# Side-chain replacements in a minibinder for a Kitasatospora YD repeat-containing protein

Target, the YD repeat-containing protein (possibly one domain of it): MKSADTEFTGGPLDGRVLPVLLGMTHSVPKVYRVPVPAHGDTPATTLVYRRAKEYGPKGRYRWRYEYDPEG

Starting binder: MEEFFEFDEDTFDMSEYMRRIARRLESRAKKGKDGYPVLNIIKNLKKMMERYLKIARRSDDKIDEAALAFIELMQAMIEAAERYFRRRKQ

Nothing here is measured in an assay: all structures and effects on binding are a model's predictions.

## The binder's N-terminal loop and helices

Q: With the starting binder as the reference, what does E9P+S59G+E82V do, changing two loops and helix 3?

A: It is expected to hurt badly. No reliable pose emerges, whereas binder Glu9 originally hydrogen-bonds to target Met24, Thr25 and Lys30. Proline lacks both a carboxylate and a backbone NH, so it is a plausible cause, though this step does not isolate it.

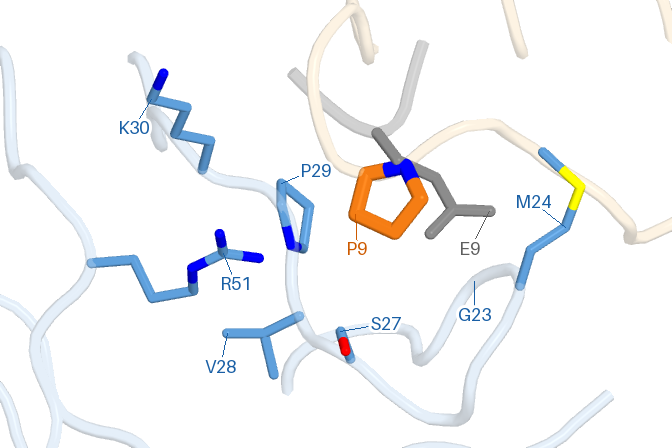
E9P near target Gly23, Met24 and Lys30, with the old side chain gray, the new one orange and target residues blue. Throughout, dashed lines are the polar contacts of just the one model drawn; the discussion ignores those that don't recur across predictions.

Q: How does A56V+M74H+E82V, in helices 2 and 3, fare?

A: The variant is a much poorer predicted binder. Binder Ala56 rests against target Pro37 and binder Glu82 against target Met1, and neither valine keeps that contact. The new His74 only grazes target Pro35. Any of the three could contribute.

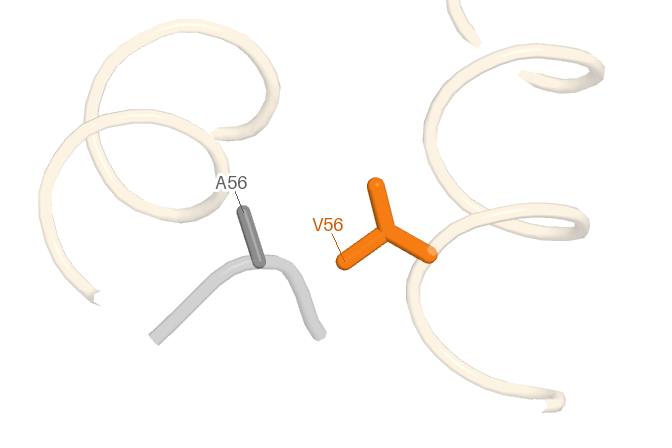
A56V, with the old binder laid onto the new pose and no target residue near enough to draw.

Q: What happens when M14E puts a charge in helix 1?

A: Predicted binding is about unchanged, and the reference stays. Glu14 gives up methionine's packing on target Val34 and Pro35 but still touches Tyr32 and bonds to the Arg33 backbone. New contacts from the binder's loop may offset the losses.

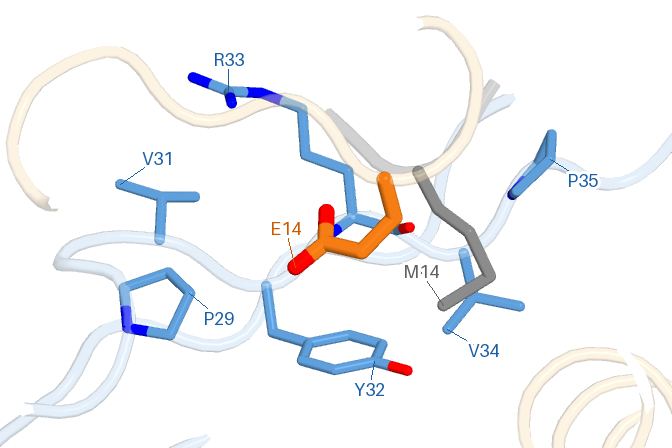
M14E beside target Tyr32, Arg33, Val34 and Pro35.

Q: What about E9Q+S15W+I78V, spread over the loop and helices 1 and 3?

A: This step is expected to hurt greatly. Binder Gln9 still touches target Thr25 but makes none of glutamate's hydrogen bonds, and the smaller Val78 loses target Met1 and Leu21. Packing of binder Trp15 on target Pro35 apparently cannot compensate.

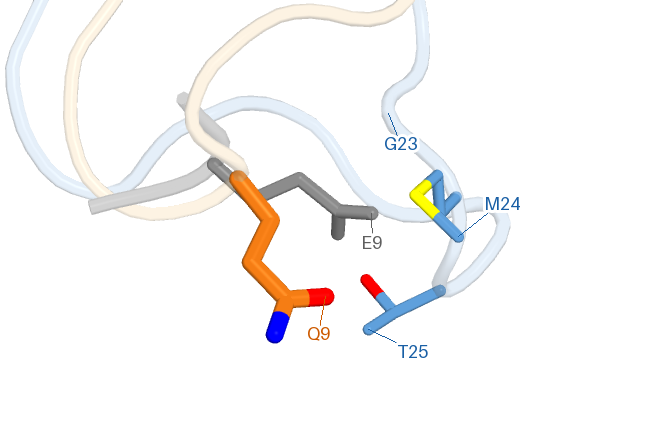
E9Q beside target Gly23, Met24 and Thr25.

Q: How does F7L, from aromatic to aliphatic in the loop, compare with the reference?

A: A much poorer predicted binder results. Leu7 keeps target Leu21, Leu22 and Gly23 but misses Pro29. The larger, flat ring is probably needed to span this stretch of the target.

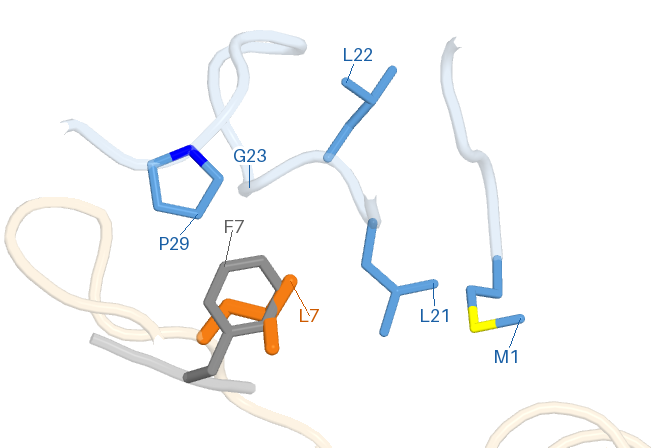
F7L among target Leu21, Leu22, Gly23 and Pro29.

Q: What does E9D do by shortening an acidic loop side chain?

A: It is expected to hurt. Asp9 keeps the hydrogen bonds to target Met24, Thr25 and Lys30, so local contacts do not explain the result. Farther away, binder Ala56 leaves target Pro37, perhaps because the shorter reach changes how the binder sits.

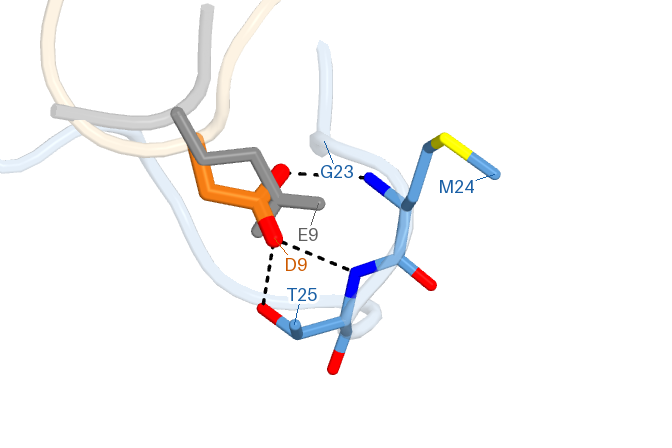
E9D next to target Gly23, Met24 and Thr25.

## Helices 2 and 3 and the target's loops

Q: What follows from S59G+A66I+F70Y, in helix 3 and the loop before it?

A: The variant is a better predicted binder and becomes the reference. Where binder Ala66 only brushes the target, Ile66 packs against target Val36 and His39. Binder Tyr70 keeps target Pro35 and adds Val34, while binder Glu9 gains bonds to the target backbone at His26 and Ser27. Fuller packing probably helps, but no single replacement can take the credit.

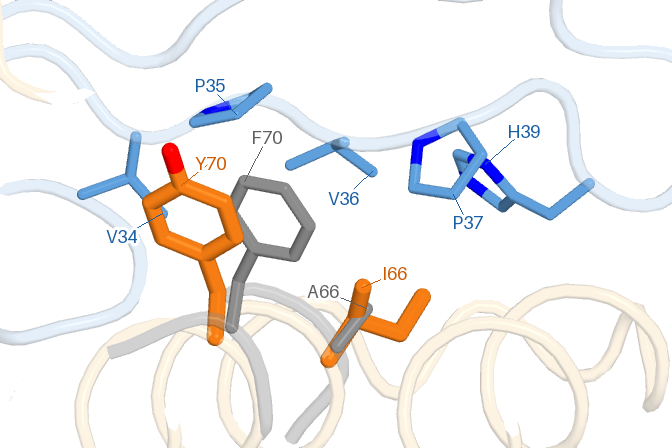
F70Y and A66I along target Val34, Pro35, Val36 and His39.

Q: How does K43E+L53R+F85M, in helices 2 and 3, affect this reference?

A: Expect it to hurt considerably. Of these binder positions, only Leu53 has a steady partner, target Pro37, and arginine loses it. A charge may suit that nonpolar ring poorly, though the other replacements could disturb the binder's own fold.

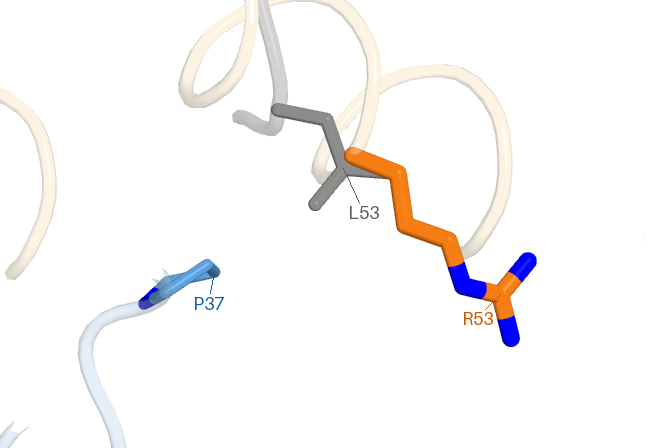
L53R near target Pro37.

Q: What is the effect of F7V+E9P+I71A, in the N-terminal loop and helix 3?

A: This is a far poorer predicted binder, with no dependable pose. The step removes the Phe7 ring and Glu9 carboxylate that hold the target's loop, and trims binder Ile71, which lies against target Tyr32 and Val34. Their shares cannot be separated.

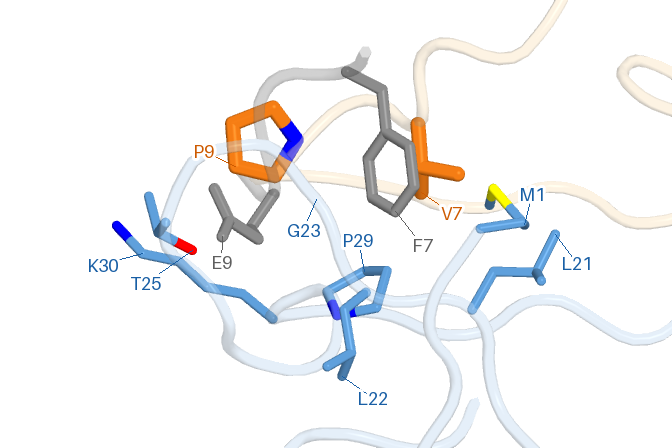
E9P and F7V near target Leu21, Gly23, Thr25 and Pro29.

Q: What does D64A do, early in helix 3?

A: The replacement is expected to hurt. Ala64 still touches target Pro12 but cannot make aspartate's salt bridge to target Arg16, which suggests that the charge is useful here.

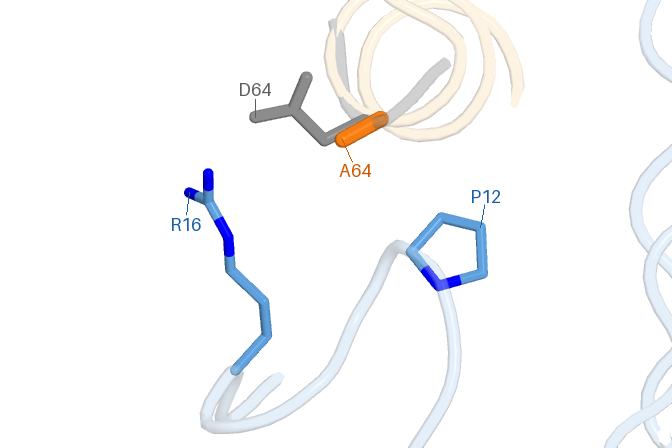
D64A beside target Pro12 and Arg16.

Q: And E82R, a charge reversal late in helix 3?

A: It gives a poorer predicted binder. Glu82 has no steady partner in this reference, while Arg82 reaches target Met1. However, binder Tyr17, Ile63 and Ala67 lose target Leu21, His39 and Leu13, respectively, which may outweigh that gain.

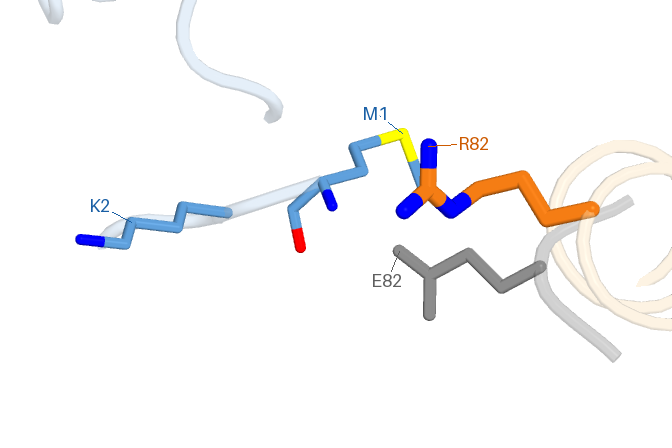
E82R near target Met1 and Lys2.

Q: What comes of A81V, one position earlier?

A: It is expected to help, and Val81 joins the reference. Neither alanine nor valine steadily touches the target, so the effect is presumably indirect, perhaps a resettling of helix 3. Binder Ile71, Gln75 and Glu79 gain target Phe8, Ser3 and Met1, respectively, although binder Met14 and Tyr52 lose contacts.

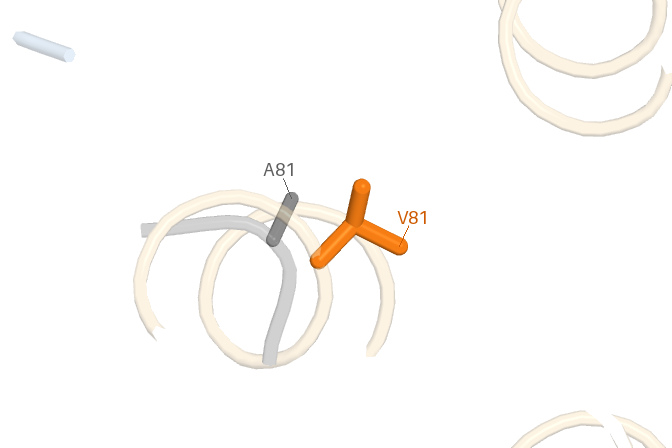
A81V, with no target residue close enough to show.

## Helix 3, the N-terminal loop and the target's strands

Q: How does D10E+V38I+I71A, in the loop and helices 2 and 3, fare?

A: The outcome is a much poorer predicted binder, in a shifted pose. Binder Ile71 sits among target Phe8, Leu18, Tyr32 and Val34, and alanine loses them all. Binder residue 10 also switches its salt bridge from target Arg51 to Lys30. Vacating the hydrophobic patch is a likely cause, though not an isolated one.

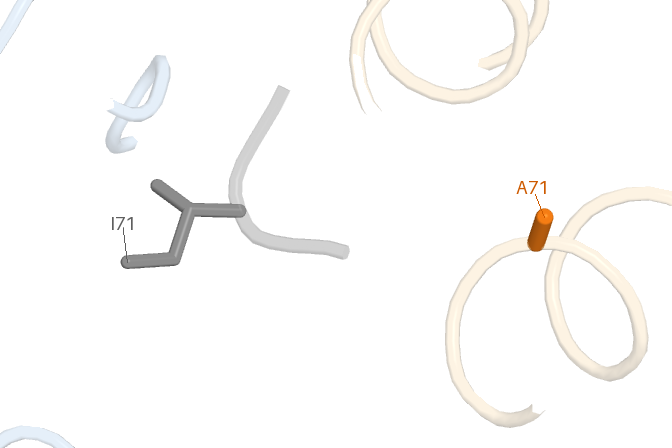
I71A, with the old binder overlaid on the new pose and no target residue within drawing range.

Q: What about D64A+I71A+Q75E, all in helix 3?

A: Together they are expected to hurt severely. The pose moves, and none of the new side chains holds a steady contact. Binder Asp64's packing on target Pro12 goes, as do Ile71's hydrophobic contacts and Gln75's hydrogen bonds to target Ser3 and the Pro19 backbone. The helix seems to lose its footing.

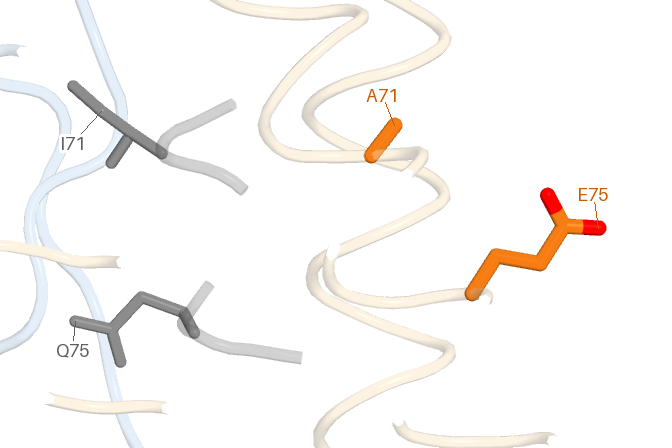
I71A and Q75E, with the old binder laid onto the new pose and no target residue near enough to draw.

Q: What does F7V+E9P+D13Q do within the N-terminal loop?

A: It makes a far poorer predicted binder that cannot be placed with confidence. Binder Asp13 only skims target Arg33, so losing Phe7 and Glu9 probably matters more. Every variant with Pro9 lacks a reliable pose, although each carries other replacements too.

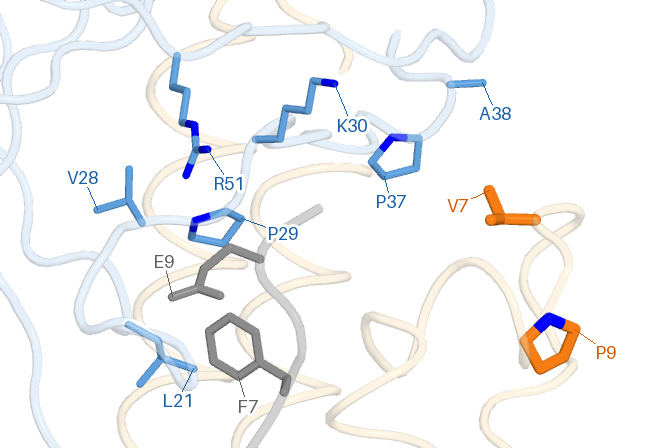
E9P and F7V, with the variant laid onto the earlier pose, near target Leu21, Val28, Pro29 and Lys30.

Q: What happens when I71L exchanges one isomer for another in helix 3?

A: The exchange is expected to hurt greatly. Leu71 keeps target Tyr32 and Val34 but loses Phe8 and Leu18, and binder Phe7 and Glu9 lose some hydrogen bonds to the target's loop. With size unchanged, the position of the branch appears to matter.

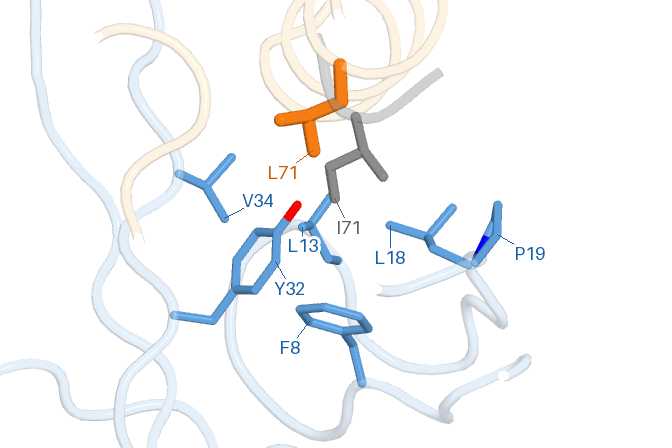
I71L among target Phe8, Leu18, Tyr32 and Val34.

Q: How does R23K+L25M+Q75E, in helices 1 and 3, compare?

A: It is a much poorer predicted binder. Binder positions 23 and 25 have no steady target contact before or after. Glu75 keeps the bond to target Ser3, but its backbone partner changes from target Pro19 to Leu21. Glutamine's amide can donate to a carbonyl, which a carboxylate cannot. That may explain the loss, though effects within helix 1 remain possible.

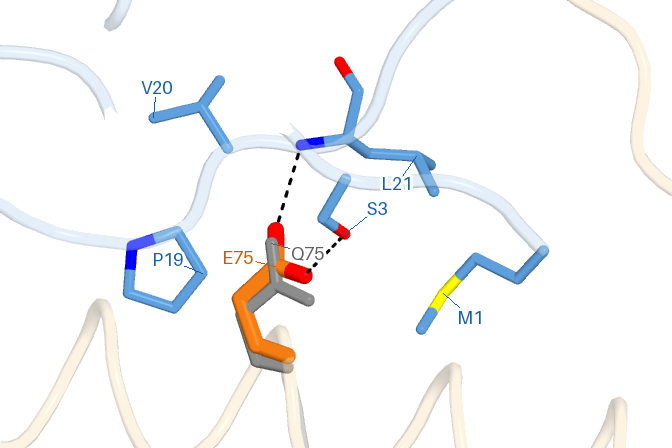
Q75E beside target Ser3, Pro19, Val20 and Leu21.

## The whole interface

The best design carries S59G+A66I+F70Y+A81V and is a far better predicted binder than the start: MEEFFEFDEDTFDMSEYMRRIARRLESRAKKGKDGYPVLNIIKNLKKMMERYLKIARRGDDKIDEIALAYIELMQAMIEAVERYFRRRKQ

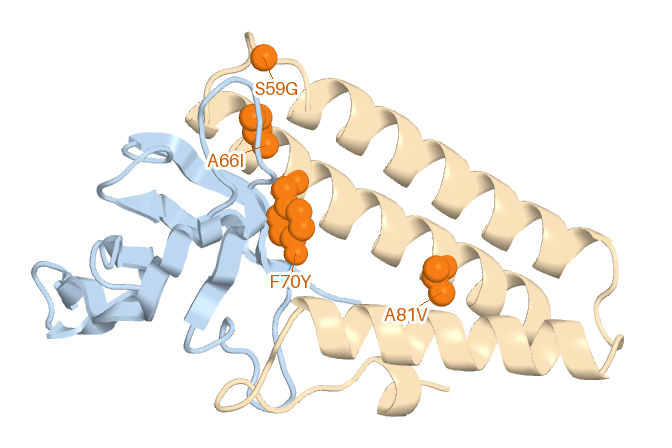
The final complex, with the target pale blue, the binder pale orange and side chains that differ from the start as orange spheres.

The predictions favor a binder that grips this target in two places. In the binder's N-terminal loop, they favor an aromatic Phe7 spanning target Leu21 and Pro29, and a full-length Glu9 bonding to the target backbone from Met24 to Ser27.

In helix 3, they favor beta-branched Ile71 against target Phe8, Leu18, Tyr32 and Val34, an acidic Asp64, and Val81 just off the interface. With less certainty, because they are varied only in combination, they also favor a neutral amide at binder position 75 and bulky Ile66 and Tyr70 along target Val34 to His39.

They disfavor leucine at binder positions 7 and 71, aspartate at 9, alanine at 64 and arginine at 82, and probably proline at 9 and alanine at 71. At the main anchors, even a chemically similar side chain is expected to weaken binding.